Nanobody variants against a lipoyl-binding domain-containing protein

The target was a lipoyl-binding domain-containing protein from an unclassified Desulfotomaculum.

Target sequence, possibly a single domain: MPEKIVTAPLPGLVKKILVSVGQNITDKLPVLIIEAMKMENMIYGRAKGIVKEIYVKEGQKVRAGDKLITIIAAD

Starting nanobody, numbered sequentially along the chain: QVQLQESGGGLVQAGGSLRLSCTTSGFTLDENTYSWFRQAPGEEREFVGAIIIMVGYTDYADSVKGRFTISRDNAKNTFYLQMNSLKTEDTAVYYCARPRPRGALQSADVWGQGTQVTVSS

A model of the two together, with the target as the first chain:
């Protein structure tokens, strides 16, 4: 089963983690919010599957490319 | 195409309450995010708040936090802005909106027509 890695598309603050480890998600569900320049950017998993691991905490600063979550894709 | 239509605006005394409605229509199978904006005369439109329905997330502008609440009727294509403890500075045209796909909550690509809210002292 392929793993998909969700990375930060931009630097910012992890404002909210919207999913939990073990949760079933679709590619249309936002998985977390990164706040940058007072904008709340919705970050998507881009895969249907199950959240395997979350590498960040709410309040954590991230840089573009930082790993956020992994998903076990259910194809 | 998604269409948004506001209703419920009007004149209300300061300290009072008003409930705005936004009805959605069109082919929107996975629409999960809705927002409210407002625009006072001579000002730019400002973000009021948003809801991501499937995950139960809400966020509000600091100026309205604690006074305004966004909700949705699960059985209808309608979402609401409940405005309590209204102040004269809340006077504006209120718009419901949909954020740009995969954009920020403060973005918008579909707008309603707007409904006037006037708060008198």
């Amino acid at each position: 089963m392929p793993e998909k890695i969700v990375t930060a598309p931009l630097p910012g603050l992890v404002k909210k983690i919207l999913v939990s480890v073990g949760q079933n998600i679709t590619d249309k569900l936002p998985v977390l919010i990164i706040e940058a320049m007072k904008m709340e950017n919705m970050i998507y998993g881009r895969a249907k599957g199950i959240v395997k691991e979350i590498y960040v905490k709410e309040g954590q600063k991230v840089r573009a490319g930082d790993k956020l979550i992994t998903i076990i894709a259910a194809d | 195409q998604v269409q948004l239509q506001e209703s419920g605006g009007g004149l209300v005394q300061a300290g009072g309450s008003l409930r705005l409605s936004c009805t959605t229509s069109g082919f929107t199978l996975d629409e999960n995010t809705y927002s409210w904006f407002r625009q006072a005369p001579g000002e730019e439109r400002e973000f009021v708040g948003a809801i991501i329905i499937m995950v139960g997330y809400t966020d509000y502008a600091d100026s309205v936090k604690g006074r305004f609440t966004i909700s949705r009727d699960n059985a209808k294509n309608t979402f609401y802005l409940q405005m309590n403890s209204l102040k004269t500075e809340d006077t504006a045209v209120y718009y419901c909106a949909r954020p740009r796909p995969r954009g920020a909550l403060q973005s918008a690509d579909v707008w309603g027509q707007g409904t006037q809210v006037t708060v008198s002292s």

All structures and binding effects described here were predicted by computation, and none was measured in an experiment.

1. The CDR3 swaps P99V and R100N made a better predicted binder. Proline 99 had rested against target M42, whereas valine only grazed it, as did both the old and new residues at 100. Elsewhere, binder E31 gained a salt bridge to target K28, while binder V55 lost contact with target L18 and binder Y57 its hydrogen bond to target E40. Replacing the rigid proline may have let the loop settle differently, but neither swap could be credited alone. This mutant became the working design.

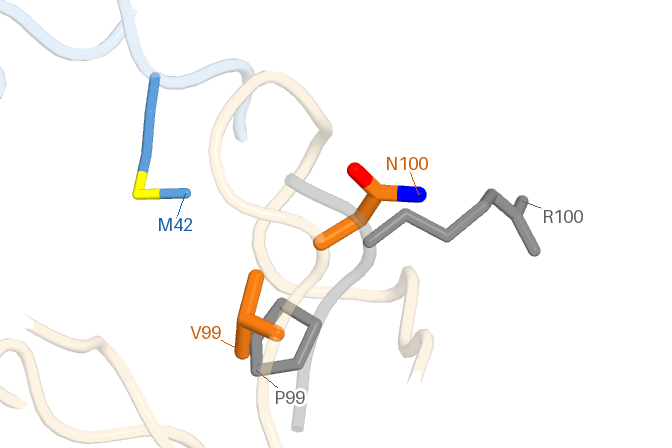
P99V and R100N beside target M42, with old side chains in gray, new ones in orange and target residues in blue. In every panel, a dashed line is a polar contact in that particular model; some don't hold up in repeat predictions, and the text doesn't count them.

2. Computed binding went down sharply with Y57F and D59N in CDR2. The tyrosine had lain against target K16, L18 and I33, and the aspartate had formed a salt bridge with target K15, close to the like charge of target E40. The swaps removed a hydroxyl and a negative charge while largely preserving shape. The mutant could not be placed reliably on the target, so the cause remained unclear.

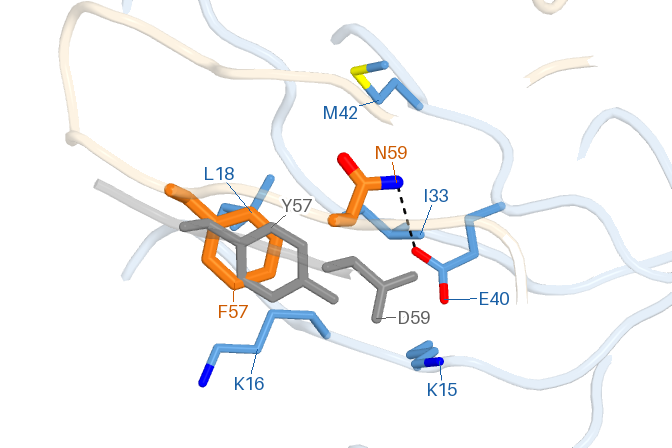
Y57F and D59N with target K15, K16, L18, I33, E40 and M42.

3. G103I and A104L, both in CDR3, were expected to reduce affinity greatly. Glycine 103 had only brushed target M42, whereas isoleucine made a backbone hydrogen bond with it. Leucine kept the alanine's contacts with target M39 and N41, and binder Y57 regained its bond to target E40. These contacts did not explain the loss, although the larger side chains may have strained the loop.

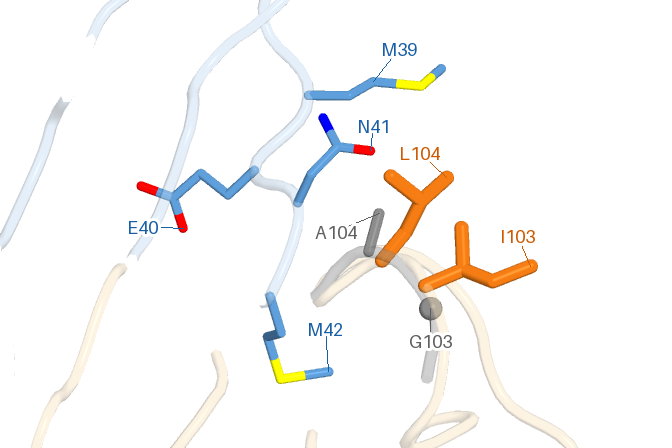
G103I and A104L alongside target M39, E40, N41 and M42.

4. The mutant carrying Y57R in CDR2 and L105V in CDR3 was a far poorer predicted binder. Leucine 105 had touched target E40 and M42 and shared a backbone hydrogen bond with E40. No dependable complex emerged after the swaps. Arginine would bring positive charge near target K16 in place of an aromatic ring, and valine has less reach than leucine, so either could have contributed.

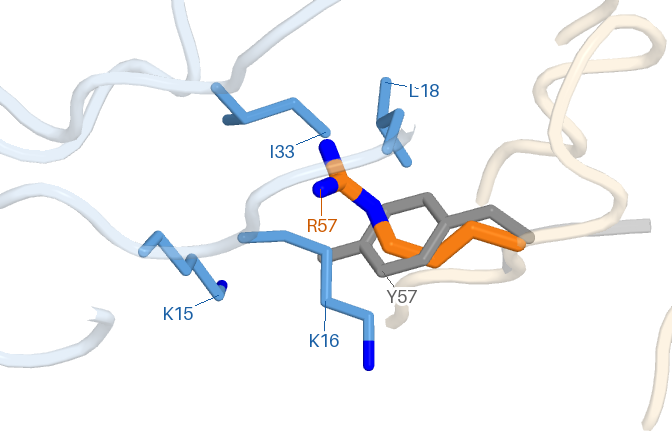
Y57R, laid onto the earlier design's pose, with target K15, K16, L18 and I33.

5. The single CDR1 swap T33A was expected to enhance affinity. Alanine sat against target M42 just as threonine had, and binder Y57 recovered its hydrogen bond to target E40. A small nonpolar side chain plausibly suited the methionine better than a branched, hydroxyl-bearing one, and may have let neighbouring residues seat more favorably. T33A was carried forward in the working design.

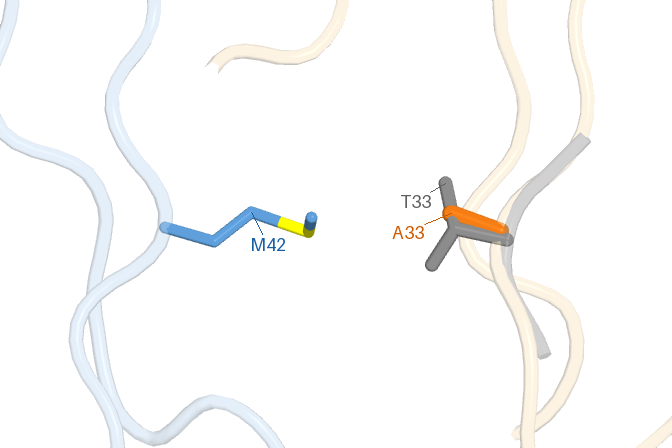
T33A next to target M42.

6. Combining D59L in CDR2 with Q106Y in CDR3 sent computed binding far down. Aspartate 59 had paired with target K15, while glutamine 106 had touched target M39 and hydrogen-bonded to both the backbone and side chain of target E40. The mutant's binding position was uncertain. Leucine cannot form a salt bridge, and a rigid tyrosine would be unlikely to reproduce the bonds of the glutamine.

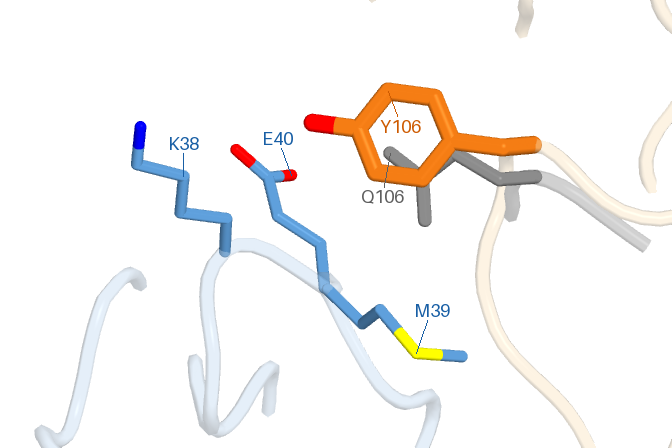
Q106Y with target K38, M39 and E40.

7. E31D in CDR1 and A104G in CDR3 gave a much poorer predicted binder. In the working design, glutamate 31 had formed a salt bridge with target K28, and alanine 104 had nestled against target M39 and N41. No trustworthy contacts could be assigned to the mutant. Aspartate shortened the acidic side chain, while glycine removed a methyl group and may have loosened the loop.

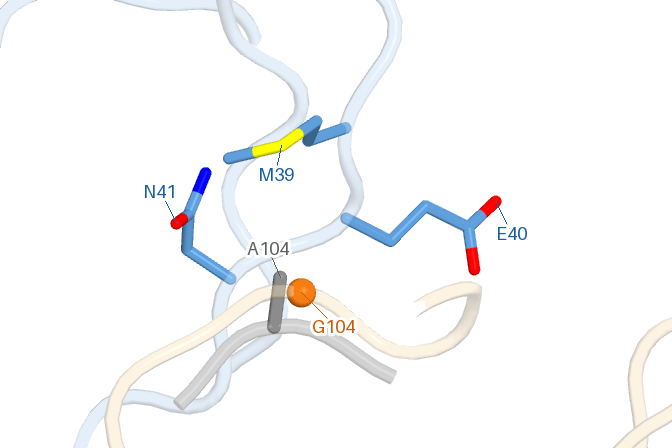
A104G beside target M39, E40 and N41.

8. A large reduction in affinity was expected from the CDR3 swaps P101E and A104S. Position 101 kept its backbone hydrogen bond to target Y44, and serine still met target M39 and N41, but binder E31 lost its salt bridge to target K28. The local contacts thus explained little. Loss of the proline's rigidity and added polarity at 104 were both possible causes.

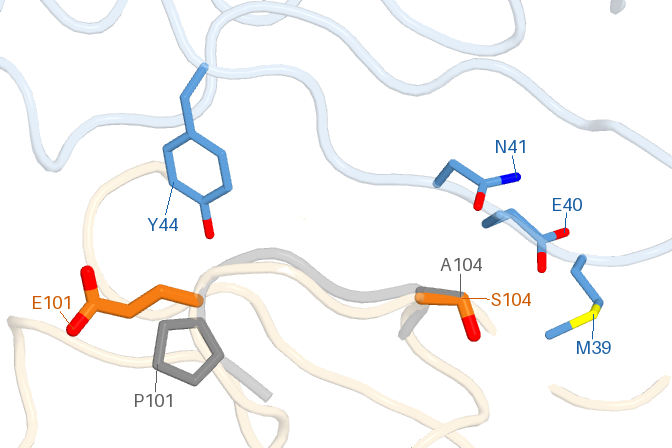
P101E and A104S with target M39, E40, N41 and Y44.

9. With I52V and Y57M in CDR2, computed binding fell steeply. Isoleucine 52 had leaned on target P30 and M42, and tyrosine 57 had covered target K16, L18 and I33 while hydrogen-bonding to E40. The mutant had no convincing bound arrangement. Both swaps kept nonpolar character, suggesting that this alone was insufficient without the isoleucine's reach or the tyrosine's ring and hydroxyl.

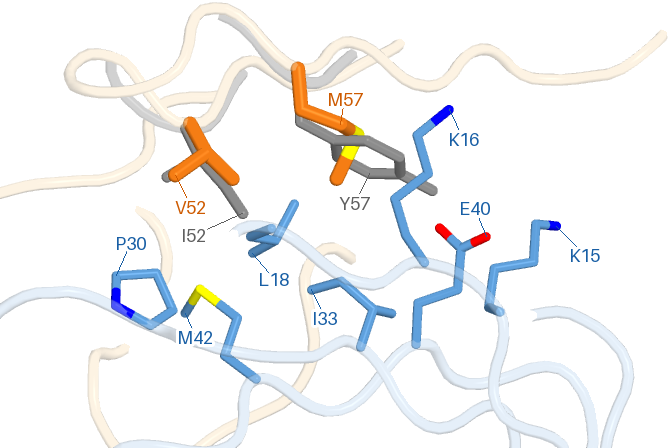
I52V and Y57M among target K15, K16, L18, P30, I33, E40 and M42.

10. The adjacent CDR3 swaps P101M and R102Y produced a far poorer predicted binder. Proline 101 had made a backbone hydrogen bond to target Y44, which arginine 102 only skimmed. These modest contacts did not account for the mutant's failure to adopt a reliable position on the target. As in mutant 8, the proline may have been needed to shape the loop, though it was not replaced alone in either case.

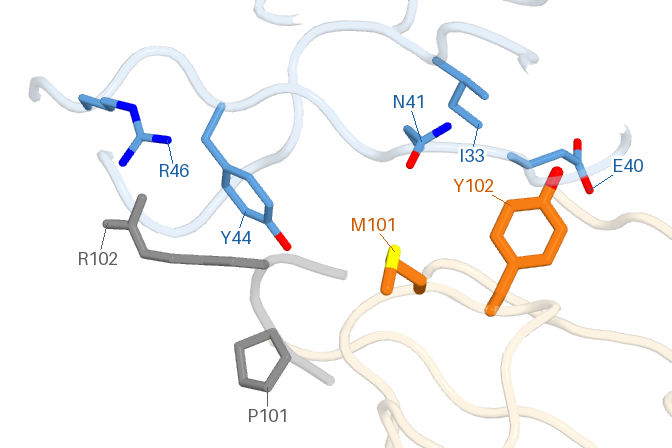
P101M and R102Y, superimposed on the earlier design's pose, with target I33, E40, N41, Y44 and R46.

11. E31D in CDR1, this time with A104N in CDR3, was expected to reduce affinity. Aspartate preserved the salt bridge to target K28, and asparagine stayed against target M39 and N41, leaving no obvious explanation in the contacts. This mutant differed from mutant 7 only at 104, so its smaller loss suggested that asparagine was less disruptive there than glycine.

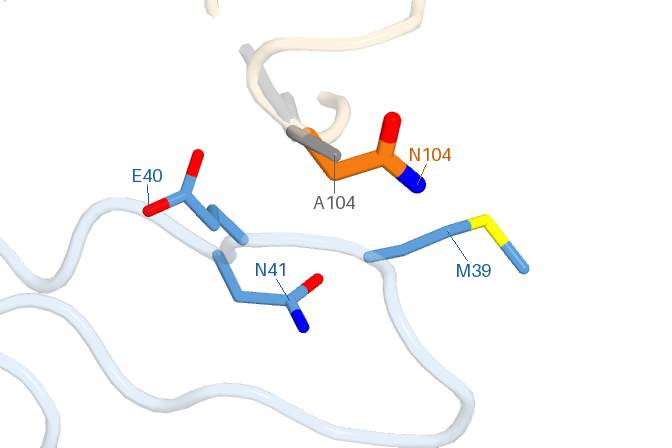
A104N near target M39, E40 and N41.

12. Computed binding dropped heavily when Y57H in CDR2 was paired with A104S in CDR3. Histidine retained the contacts with target K16 and L18 and the hydrogen bond to E40, but no longer reached I33. Serine touched target M39 but not N41. Binder D59 also lost its salt bridge to target K15, and binder Q106 its bond to the target E40 side chain. The smaller, more polar ring probably covered the nonpolar patch less well, although A104S could have shared responsibility.

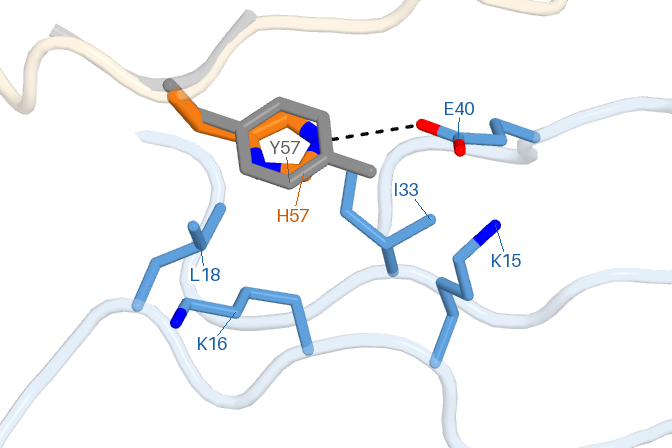
Y57H with target K15, K16, L18, I33 and E40.

13. D59L in CDR2 and R102S in CDR3 left computed binding essentially unchanged. Leucine gave up the salt bridge to target K15 but stayed against target E40 without the aspartate's like charge, effects that may have cancelled. Serine lost the arginine's faint contact with target Y44. Binder Q106 exchanged its bond to the target E40 side chain for one to the target K38 backbone, and binder E31 lost its salt bridge. The result pointed to Q106Y as the likelier cause of the loss in mutant 6. The working design stayed as it was.

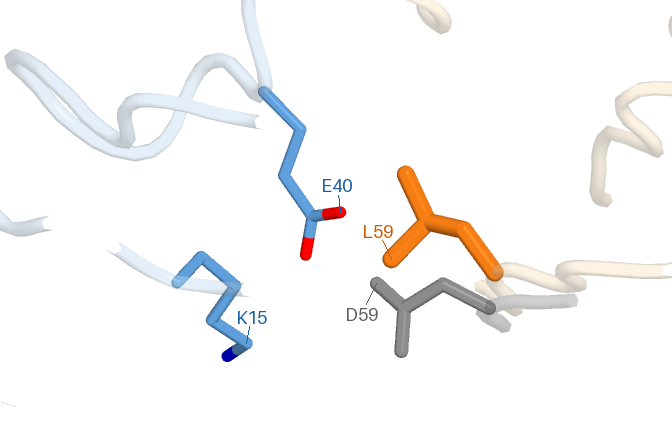
D59L beside target K15 and E40.

14. The CDR3 pair L105M and Q106H was expected to reduce affinity substantially. Methionine preserved the leucine's backbone hydrogen bond to target E40 and its contacts with E40 and M42. Histidine, however, lost the glutamine's bonds to target E40 and only brushed K38 and M39. The salt bridge from binder D59 to target K15 also disappeared, as did the contact of binder A104 with target N41. The contacts implicated Q106H more strongly, without clearing L105M.

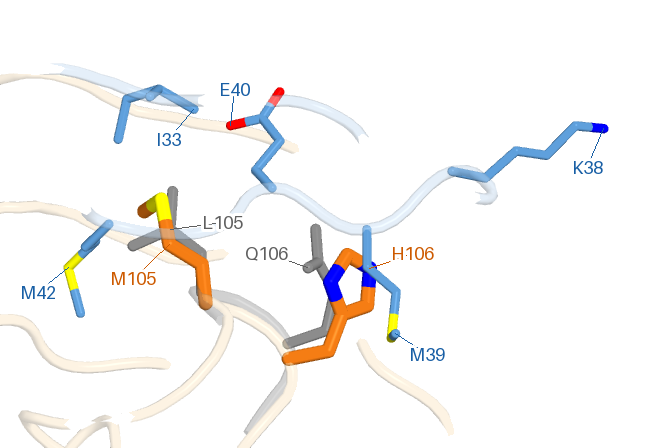
L105M and Q106H with target I33, K38, M39, E40 and M42.

15. A much poorer predicted binder resulted from D59H in CDR2 and V99Y in CDR3. Histidine traded the salt bridge with target K15 for a hydrogen bond to target E40, and tyrosine grazed target Y44 as well as M42. The nanobody shifted, separating its A104 from target N41 and its L105 from target M42, and breaking the bond from its Q106 to the target E40 side chain. Either bulkier residue might have displaced it.

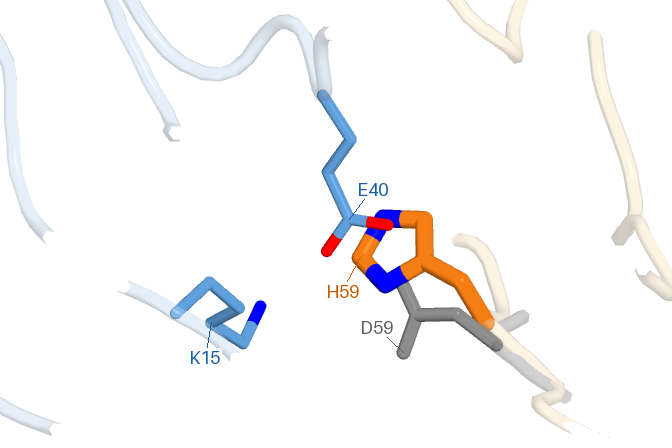
D59H next to target K15 and E40.

16. Computed binding went up with the binder swaps L29F in CDR1 and T58I in CDR2. Neither position made a persistent target contact before or after, and binder E31 lost its salt bridge to target K28, so the contacts did not explain the gain. The more hydrophobic side chains may have supported the binding loops from within the nanobody. Both swaps entered the working design.

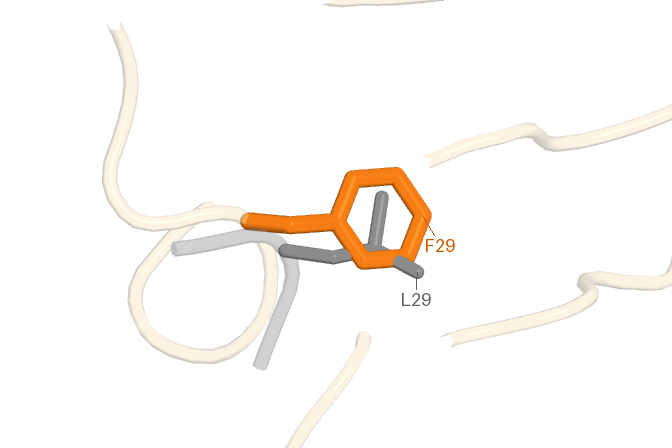
The binder swap L29F, with no target residue near enough to be drawn.

17. V99I and G103E in CDR3 made a poorer predicted binder. Isoleucine, like valine, only skimmed target M42. Glutamate kept the glycine's light contacts with target E40 and M42 but not N41, and binder A33 no longer rested on target M42. Added bulk near that methionine, or an extra negative charge near target E40, may have been unfavorable.

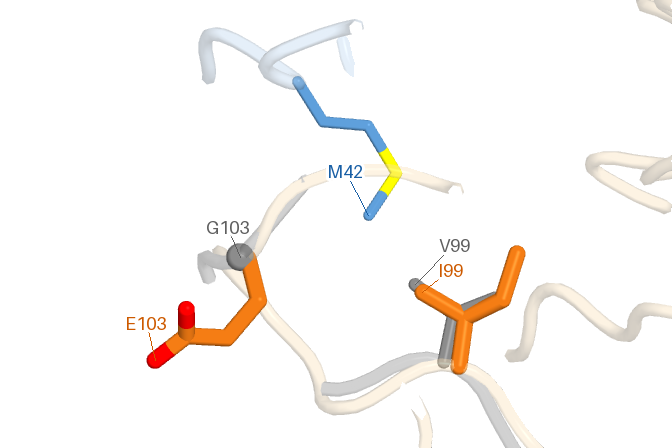
V99I and G103E around target M42.

18. G103R and Q106L in CDR3 were expected to reduce affinity severely. Glycine 103 had lain lightly along target E40, N41 and M42, while glutamine 106 had touched target M39 and E40 and hydrogen-bonded to the latter. No credible complex was obtained for the mutant. A leucine side chain cannot make such bonds, and arginine may have crowded a position that suited glycine.

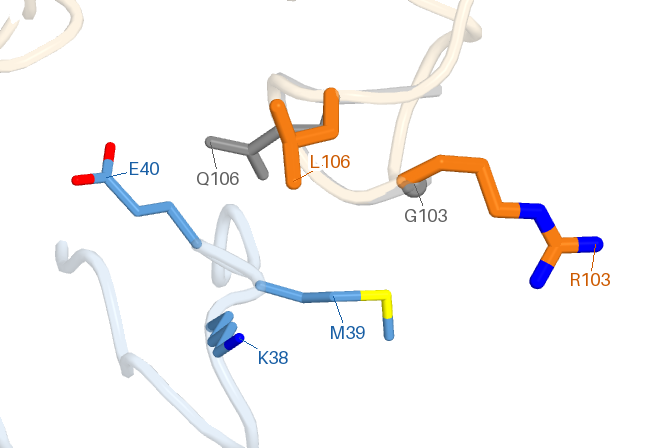
G103R and Q106L with target K38, M39 and E40.

Mutant 16 was the best design overall and a far better predicted binder than the starting nanobody, from which it differed by L29F, T33A, T58I, P99V and R100N.

Final sequence: QVQLQESGGGLVQAGGSLRLSCTTSGFTFDENAYSWFRQAPGEEREFVGAIIIMVGYIDYADSVKGRFTISRDNAKNTFYLQMNSLKTEDTAVYYCARVNPRGALQSADVWGQGTQVTVSS

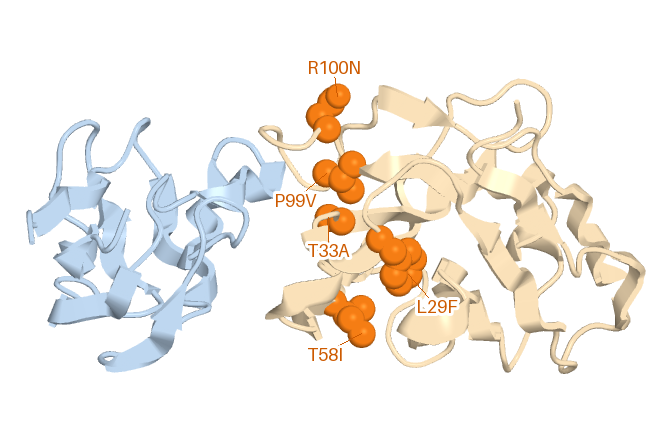
The whole final complex, with the target in pale blue, the binder in pale orange and side chains that differ from the start as orange spheres.

Taken together, the predictions favored a binder whose CDR3 followed the target strand from M39 to M42. This meant a small alanine at 104 against target M39 and N41, a leucine at 105 touching target M42 and pairing its backbone with target E40, and a glutamine at 106 hydrogen-bonding to that glutamate. In CDR2 they favored tyrosine at 57, able both to cover target K16, L18 and I33 and to bond to E40. Nonpolar binder residues I52, M54 and V55 together covered target P30, M42, L29 and L18. Alanine at binder position 33, against target M42, was the only gain traced to a single swap; binder V99 with N100, and F29 with I58, were favored as pairs.

Salt bridges appeared less important, since the best design lacked the one from binder E31 and a mutant without the one from binder D59 held level. The predictions argued against replacing binder Y57, Q106 or A104, adding a side chain at binder G103, or removing the proline at 101. Each of these cautions rested on double swaps, so the cost at any one position remained an inference.